The starting design was a helical minibinder of 93 residues, placed against an oxidoreductase from a Burkholderiales bacterium. All structures here were computed, and every verdict on binding is a prediction from the modelled interface rather than a measurement.

Target sequence: MSTPILIQSRKPVPNRWRIREAEPSPGLPGEPTALAAGDLVPLALWKAVRERLAGPSHDLAARVGVLLSPEDDPYELRTDLHRLGAIAIRFPVFTDGRGYSAARLLRQQLGYRGLLMAVGDVLRDQLLLLERCGFDTFWLREDQNVIDALAAFDDFSDAYQAAAARVPLFARRQPRGETRP

Starting binder: GAEEEYEALSEDDQRFVRKALSRIGLFFLDNPDVEDPKEAFSDLRDLVFAAAEEVAGDNSEDLIAFLSDEENASEFLDFMFRILENFGGLFFR

The predicted pose of the binder on its target:
């Protein structure tokens, strides 16, 4: 079975992350080892176990990530940002914009500098917009081709700069500002 | 709403919409001084034309001609903005 591929900083890399679905158990306070390197841990589970990861297992936090759902408040991670290996934001559908806002909060207000991953309904056509919002790692929806999606970062990088505020690339006949806003 | 309208589109039309949304979103991130999208109507329409050319190539002439009608373009941009509202005010504040 082949290892899935992520796009990270515009390069294909093996996907060694796993999304955890396990719930905290009230009867298992001494089992922080239920987490392993590469786990993307739902926020609720992270909050239940994070203090037990402070002592001898401190380095494990650098090798796990926290998975945020759209309803989660990324501000709740503000005191953990310095030690987390990754934060993943789940997109249930690409039209759900809460993940874009969460990414900008983490990067711009909270100063998070680790891996910021988009997972779920992540499509090639949104990669540039996601990157501009602060994502650097992309776990594409399963029907997306990674090689094809890598090309999306260059689809219109030069053309976008030339056309986005002025004139379409293929129809450039007028300088910006003559008869159009 | 707009999500249901998007999901009812063909896969090719969905790709066109996604390309247009991406270009429009990037425009607002690069132009934070534009608070009312109607002030940028011509620029936004040009971005939609670029998305049409990218997706449809040789067949883009019909789509571009359709969107050159200001009423059609306005209705399409309104559809785009309804989808973008789901982005939590990231683009419209």
């Amino acid at each position: 079975m082949s290892t899935p591929i992520l796009i990270q900083s515009r390069k294909p890399v093996p996907n060694r992350w796993r999304i955890r679905e396990a719930e905290p158990s009230p009867g298992l306070p001494g089992e922080p080892t239920a987490l392993a390197a590469g786990d993307l841990v739902p926020l609720a589970l992270w909050k239940a176990v994070r203090e037990r990861l402070a002592g001898p297992s401190h380095d494990l936090a650098a090798r796990v990530g926290v998975l945020l759902s759209p309803e989660d408040d990324p501000y709740e991670l503000r005191t953990d940002l310095h030690r987390l290996g990754a934060i993943a934001i789940r997109f249930p559908v690409f039209t759900d914009g809460r993940g874009y806002s969460a990414a900008r909060l983490l990067r711009q207000q909270l100063g998070y500098r680790g891996l910021l991953m988009a997972v779920g309904d992540v499509l090639r056509d949104q990669l540039l917009l996601l990157e501009r919002c602060g994502f650097d790692t992309f776990w594409l929806r399963e029907d997306q081709n990674v090689i094809d999606a890598l090309a999306a970062f260059d689809d219109f990088s030069d053309a976008y700069q030339a056309a986005a505020a002025r004139v379409p690339l293929f129809a450039r006949r007028q300088p910006r500002g003559e008869t159009r806003p | 709403g707009a999500e249901e309208e998007y999901e009812a589109l063909s896969e090719d039309d969905q790709r066109f919409v996604r390309k247009a949304l991406s270009r429009i979103g990037l425009f607002f991130l690069d132009n934070p001084d534009v608070e009312d999208p109607k002030e940028a109507f011509s620029d936004l329409r040009d971005l939609v034309f670029a998305a049409a050319e990218e997706v449809a190539g040789d067949n883009s002439e019909d789509l571009i001609a359709f969107l050159s009608d200001e009423e059609n373009a306005s209705e399409f941009l309104d559809f785009m903005f309804r989808i973008l509202e789901n982005f939590g005010g990231l683009f419209f504040r």

The binder's helix 2 ran across the site. Its Arg18 and Lys19 formed salt bridges with the target's Asp125, and its Asp30 formed another with Arg132. Between them, Leu26 nestled against the target's Leu128, Leu129, Arg132 and Phe156. The binder's Tyr6, Arg18 and Leu21 gathered around the target's Phe94, while helix 5 and the following loop lay along the target from Thr95 to Arg104.

## Mutant 1

E3L+L21E+D30G+D43Y had a strongly negative predicted effect relative to the starting design. No reliable pose emerged, so only the old contacts offer clues. L21E put a charge where leucine had rested on the target's Phe94, and D30G removed the carboxylate that paired with its Arg132. Either could be costly, but neither was tested alone.

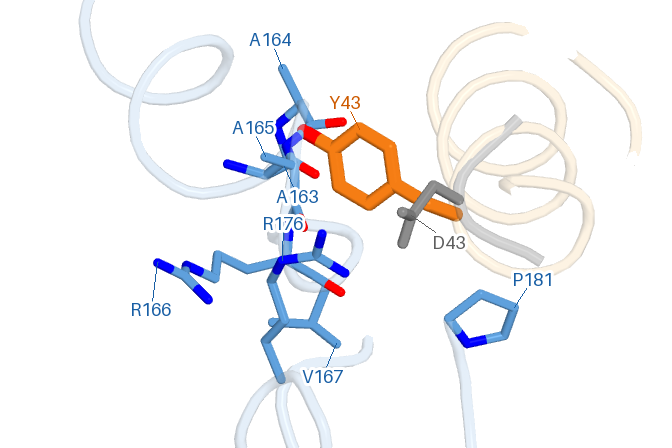
D43Y, laid onto the earlier pose near the target's Ala163 to Val167, with the old side chain gray, the new one orange and target residues blue. Here and below, any dashes link polar atoms that lie close in one sampled model; the text counts only contacts that most of the models share.

## Mutant 2

For R23D+D46E+I64N+F87L, the predicted effect was negative. The binder's Phe87 had touched the target's Thr95, Gly97 and Tyr100 and made a backbone hydrogen bond to Ser101. The smaller leucine kept only Gly97 and Tyr100. The binder's Asp23 merely grazed the target's Phe156, and in the shifted pose its Lys19 lost salt bridges to Asp125 and Asp155. A new contact between the binder's Glu46 and the target's Pro175 apparently did not compensate.

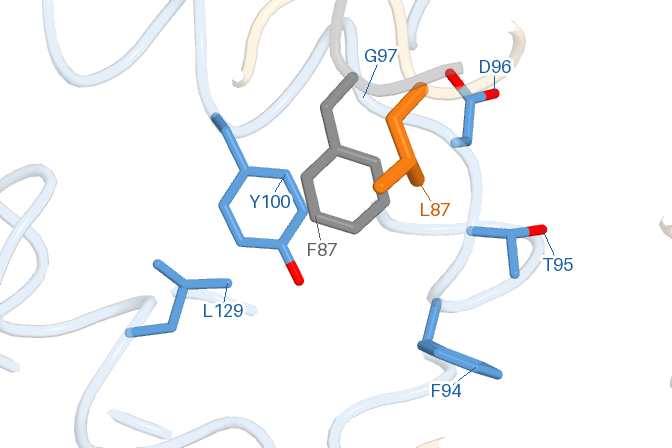
F87L beside the target's Thr95, Gly97 and Tyr100.

## Mutant 3

L29A+D46Q+E54H was also negative in its predicted effect. The binder's Leu29 had leaned on the target's Arg104 and Arg132, whose long side chains offer nonpolar surface below their charged tips. Alanine met Tyr100 instead, in a different pose. E54H removed an acid from near the target's Asp155, but any relief was probably outweighed by the rearrangement.

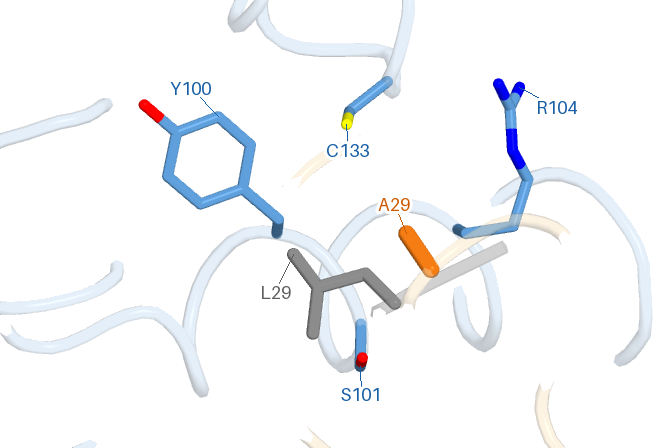
L29A near the target's Tyr100, Ser101 and Arg104, with the old binder laid onto the new pose.

## Mutant 4

The predicted effect of L26M+D43Y+E54K was negative. The binder's Met26 kept the target's Leu128, Leu129 and Phe156 but traded Arg132 for Tyr160. Its Tyr43 reached the target's Ala163, Arg166 and Pro168, while its Lys54 only brushed Asp155. Flexible methionine may have fitted less snugly than leucine, though the contacts give no clear explanation.

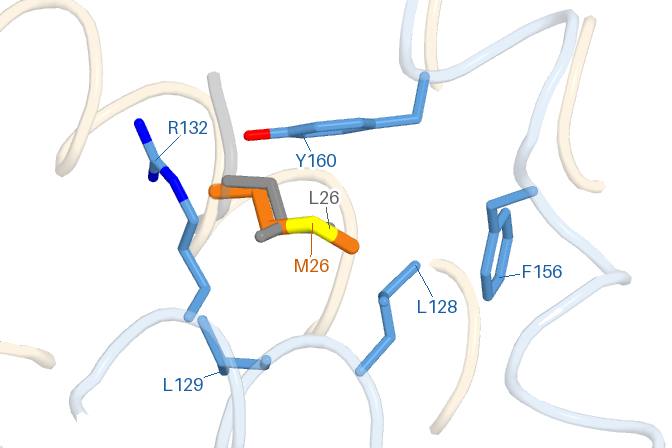
L26M among the target's Leu128, Leu129, Arg132, Phe156 and Tyr160.

## Mutant 5

R23D+E54P+N59D gave a negative predicted effect. The binder's Asp23 still touched the target's Phe156, but the pose moved. The binder's Leu26 lost that ring, and its Lys19 gained it while giving up the salt bridge to Asp125. A short acid is a poor partner for an aromatic surface, and proline at position 54 may have disturbed helix 3. The starting design remained the running best.

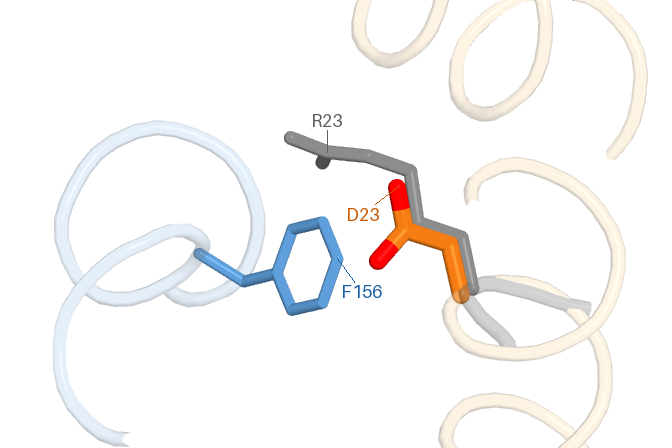
R23D next to the target's Phe156.

## Mutant 6

D43Q alone had a positive predicted effect. The binder's Asp43 had made no lasting contact, whereas the longer, neutral glutamine formed a hydrogen bond to the backbone of the target's Ala163. The binder's Arg23, Leu47 and Ala50 also gained contacts with the target's Tyr160, Ala163 and Ala159, respectively. This suggests that helix 3 settled closer, enough to offset the loss of the salt bridge from the binder's Arg18 to Asp125. The mutant became the running best.

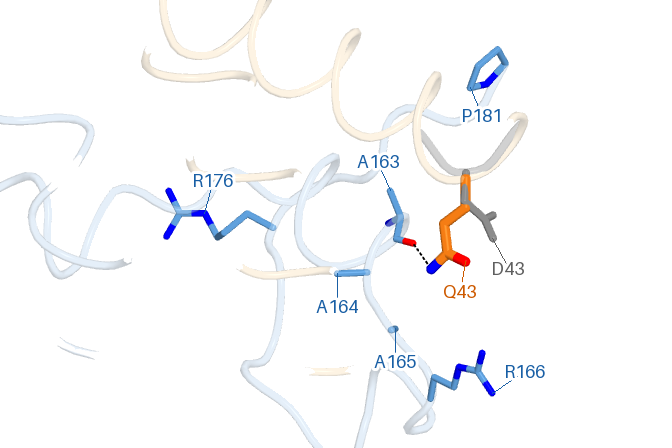
D43Q near the target's Ala163, Ala164 and Arg166.

## Mutant 7

Adding E3Q+V48A+N86S produced a positive predicted effect. The binder's Glu3 had hardly reached the target's Val93 and Thr95. Glutamine, whose amide can both donate and accept hydrogen bonds, rested against both and bonded to the side chain and backbone of Thr95. The binder's Ser86, like the asparagine before it, bonded to the target's backbone at Thr95, Gly97 and Arg98, while position 48 stayed out of contact.

The binder's Arg18 regained its salt bridge, although its Gln43 lost the bond to the target's Ala163. Gln3 was a plausible contributor, but was not isolated. All three substitutions were carried forward.

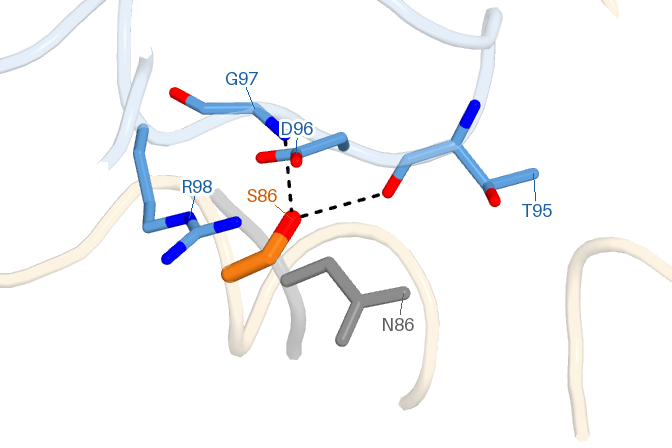
N86S alongside the target's Thr95, Asp96, Gly97 and Arg98.

## Mutant 8

A2L was predicted to be neutral. Leucine made fuller contact with the target's Thr95 than alanine had. The binder's Gln3, however, stopped packing there and gained a bond to the backbone of the target's Phe94. Contact seems to have been redistributed, and the running best stood.

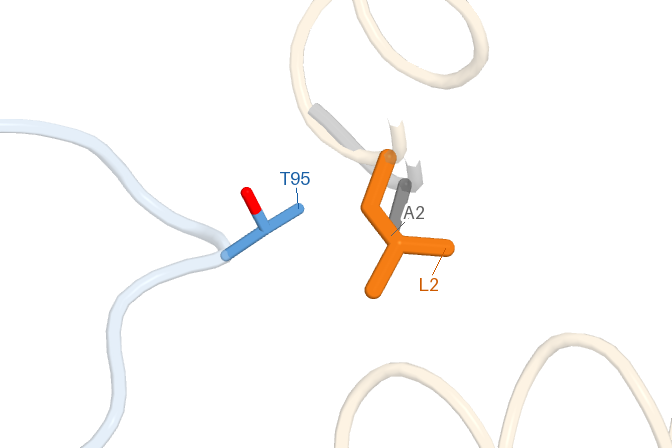
A2L beside the target's Thr95.

## Mutant 9

With F49Y+E53R+S68D, the predicted effect was negligible. None of these binder positions held a lasting target contact before or after, which probably explains why even a charge reversal mattered little. The substitutions were not kept.

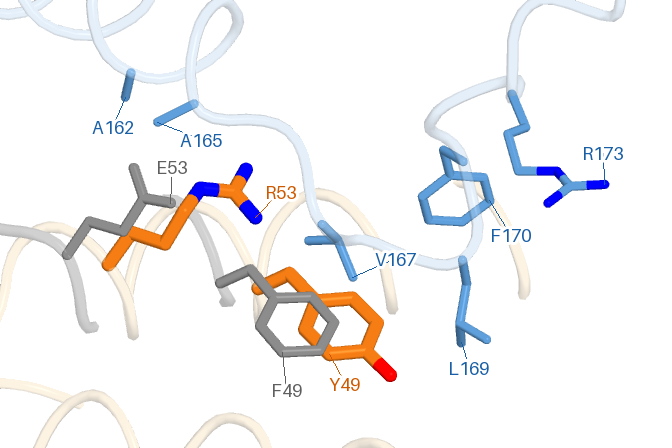
E53R and F49Y, shown with the target's Ala162, Ala165, Val167, Leu169, Phe170 and Arg173.

## Mutant 10

The predicted effect of K19S+S22T+R23Y+S60Q was positive. The binder's Arg23 had packed against the target's Phe156, while tyrosine spread across Phe156, Ala159 and Tyr160, a largely nonpolar patch suited to a flat ring. The binder's Ser19 gave up lysine's salt bridge with Asp125 and touched Phe156 instead. Its Thr22 preserved serine's bond to the backbone of the target's Asp125, and its Gln60 stayed clear of the interface. Better coverage of the aromatic patch may explain the gain, but credit belongs to the set, which became the running best.

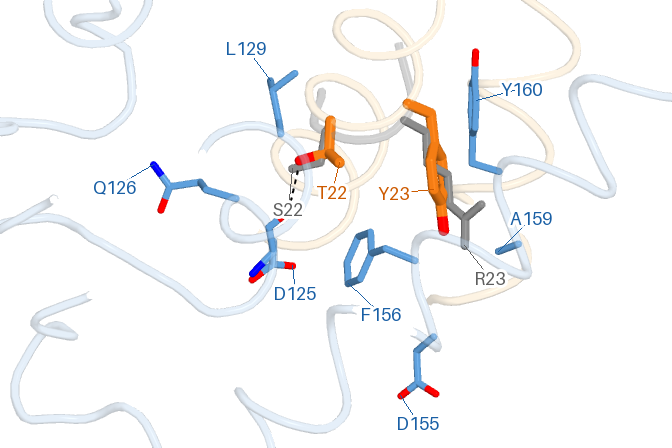
S22T and R23Y near the target's Asp125, Phe156, Ala159 and Tyr160.

## Mutant 11

Y23W+F27V+S86D+L90F had a large negative predicted effect. The binder's Trp23 retained only the target's Phe156, and position 27 lost its backbone bond to Tyr160. The binder's Asp86 made none of serine's hydrogen bonds, perhaps because a carboxylate cannot donate to backbone carbonyls. Its Phe90 left the target's Arg104 for Gly97. The pose shifted and the binder's Gln3 lost bonds to Thr95, so several anchors gave way together.

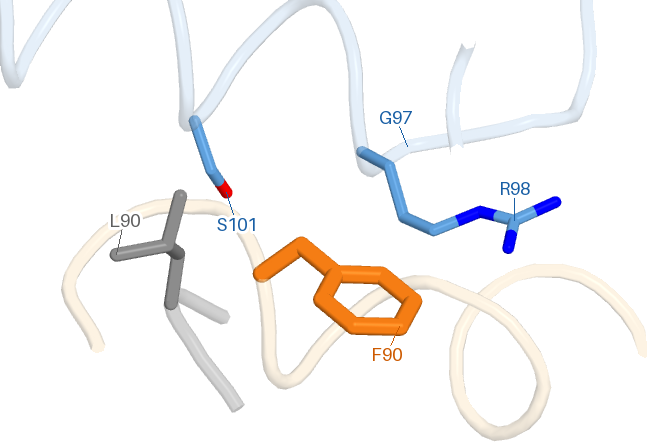
L90F near the target's Gly97, Arg98 and Ser101, with the old binder laid onto the new pose.

## Mutant 12

D30E+S86T+L90Q made essentially no predicted difference. The binder's Glu30 kept aspartate's salt bridge to the target's Arg132 and its hydrogen bond to Tyr160. Its Thr86 kept serine's bonds and also touched the target's Asp96, while its Gln90 still engaged Ser101 and Arg104. The essential chemistry appeared intact, and the running best was unchanged.

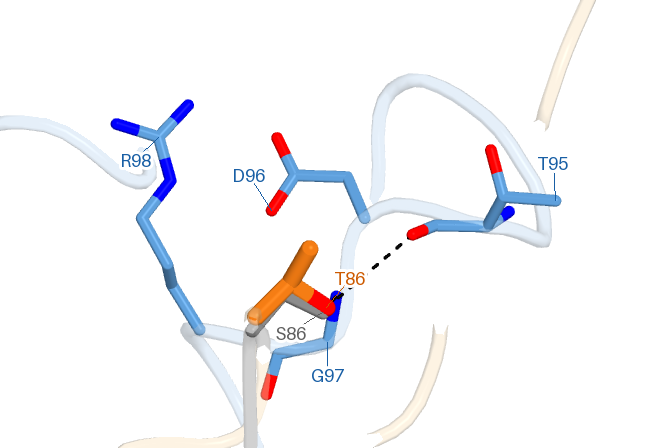
S86T alongside the target's Thr95 to Arg98.

## Mutant 13

For A2V, the predicted effect was neutral. Valine rested on the target's Thr95, as alanine did in the running best, while the binder's Gln3 lost its packing and a backbone bond there. As with leucine, extra bulk seemed to compete with the neighbouring residue, and alanine was retained.

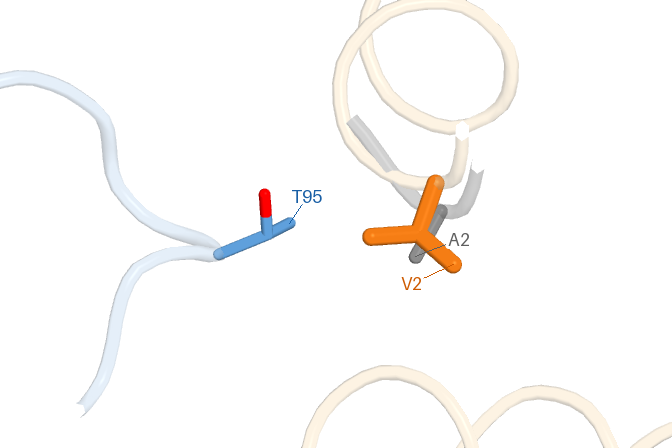
A2V beside the target's Thr95.

## Mutant 14

A strongly negative predicted effect followed G25H+F27M+V34Y+S86Y. The binder's Tyr86 lost all of serine's hydrogen bonds, possibly because its ring could not fit so close to the target's backbone. Its Met27 only skimmed the target's Tyr160, and its Tyr34 made no lasting contact. The binder's His25 reached Tyr100 and Leu129, but the pose shifted and its Gln3 lost bonds to Thr95. New contacts apparently could not replace the old arrangement.

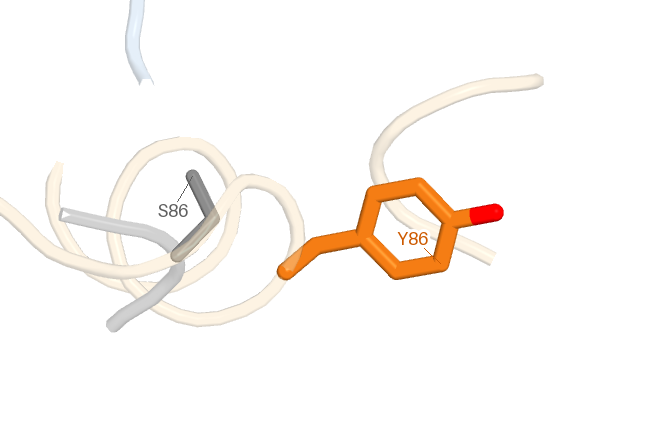
S86Y, with the old binder laid onto the new pose and no target residue close enough to be drawn.

## Mutant 15

Q3F+A40Y+F91D came out neutral in its predicted effect. The binder's Phe3 exchanged glutamine's hydrogen bonds to the target's Thr95 for packing on Val93 and Phe94. Its Tyr40 and Asp91 had no lasting contacts. In a shifted pose, the binder's Arg18 and Thr22 gained bonds to the target's Gln126. These gains may have balanced the losses, suggesting that glutamine was not the only workable residue at position 3. The running best stayed.

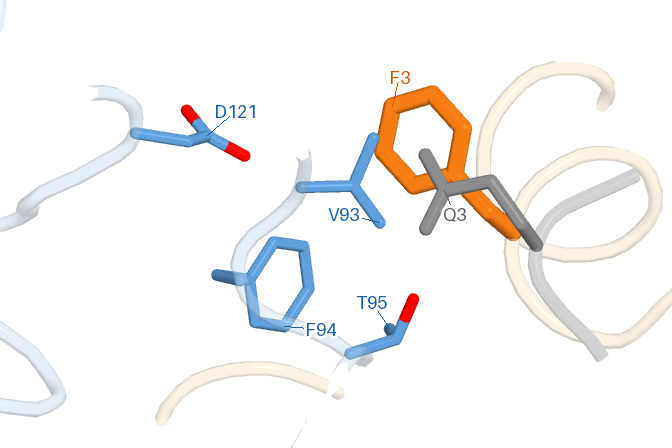
Q3F near the target's Val93, Phe94 and Thr95.

## Mutant 16

A2I+S19F+Y23L+S86T had no appreciable predicted effect. The binder's Leu23 kept only the target's Tyr160, but its Phe19 covered Phe156 and Ala159, so the pair seemed to share tyrosine's former job. Its Thr86 again preserved the hydrogen bonds, and its Ile2 only grazed the target's Thr95. Nothing was carried forward.

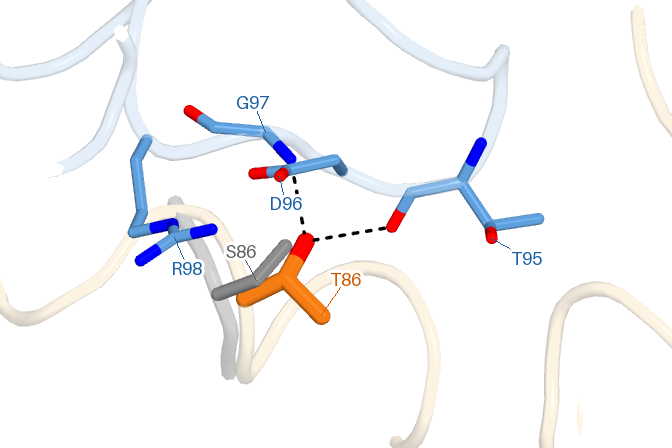
S86T next to the target's Thr95, Asp96, Gly97 and Arg98.

## Mutant 17

On its own, I83P had a large negative predicted effect. Proline still touched the target's Thr95, as isoleucine had, but the binder's Ser86 lost its backbone bond to Arg98. Proline lacks the amide hydrogen that a helix relies on, so it probably distorted helix 5 just before that anchor. The small change in contacts does not by itself explain the size of the loss.

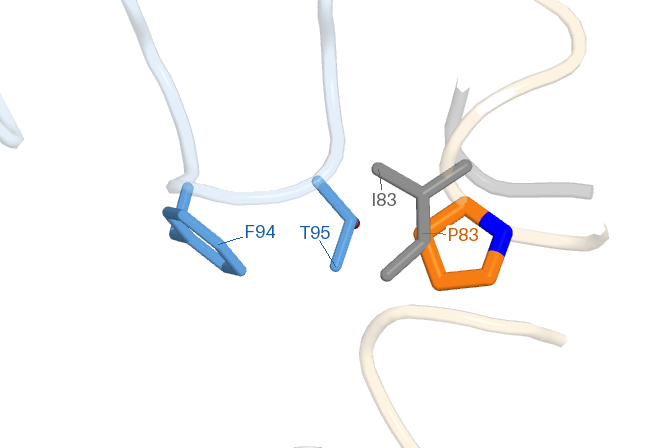
I83P beside the target's Phe94 and Thr95.

## The overall best

Mutant 10 was the overall best, carrying E3Q+K19S+S22T+R23Y+D43Q+V48A+S60Q+N86S. Its modelled interface was confident, and its predicted binding was far better than that of the start.

Final binder: GAQEEYEALSEDDQRFVRSALTYIGLFFLDNPDVEDPKEAFSQLRDLAFAAAEEVAGDNQEDLIAFLSDEENASEFLDFMFRILESFGGLFFR

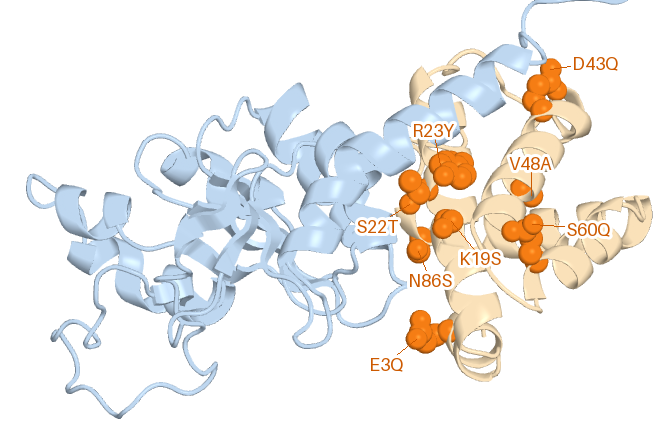
The whole final complex, with the target pale blue, the binder pale orange and side chains that differ from the start as orange spheres.

## What this target wants

The predictions favor a binder whose helix 2 spans the site. Leu21 and Leu26 supply nonpolar packing on the target's Phe94 and on Leu128 and Leu129, while Leu29 rests on its Arg104 and Arg132. Charges flank them, with Arg18 facing the target's Asp125 and an aspartate or glutamate at position 30 facing Arg132. The target's Phe156, Ala159 and Tyr160 are best covered by Tyr23, or comparably by Phe19 with Leu23.

Along the target's Thr95 to Arg98, the predictions favor hydrogen bonding from a small hydroxyl residue at binder position 86, with Phe87 packed alongside on Gly97 and Tyr100. Glutamine suits position 3, though phenylalanine was tolerated in one combination. At position 43, glutamine is favored over aspartate.

The clearest thing to avoid is proline at binder position 83. Acids at 21, 23 or 86, tyrosine at 86, smaller residues at 29 or 87, and replacements for Phe27 also appeared only in poorer mutants, though always with other substitutions. Extra bulk at position 2 offered no predicted gain.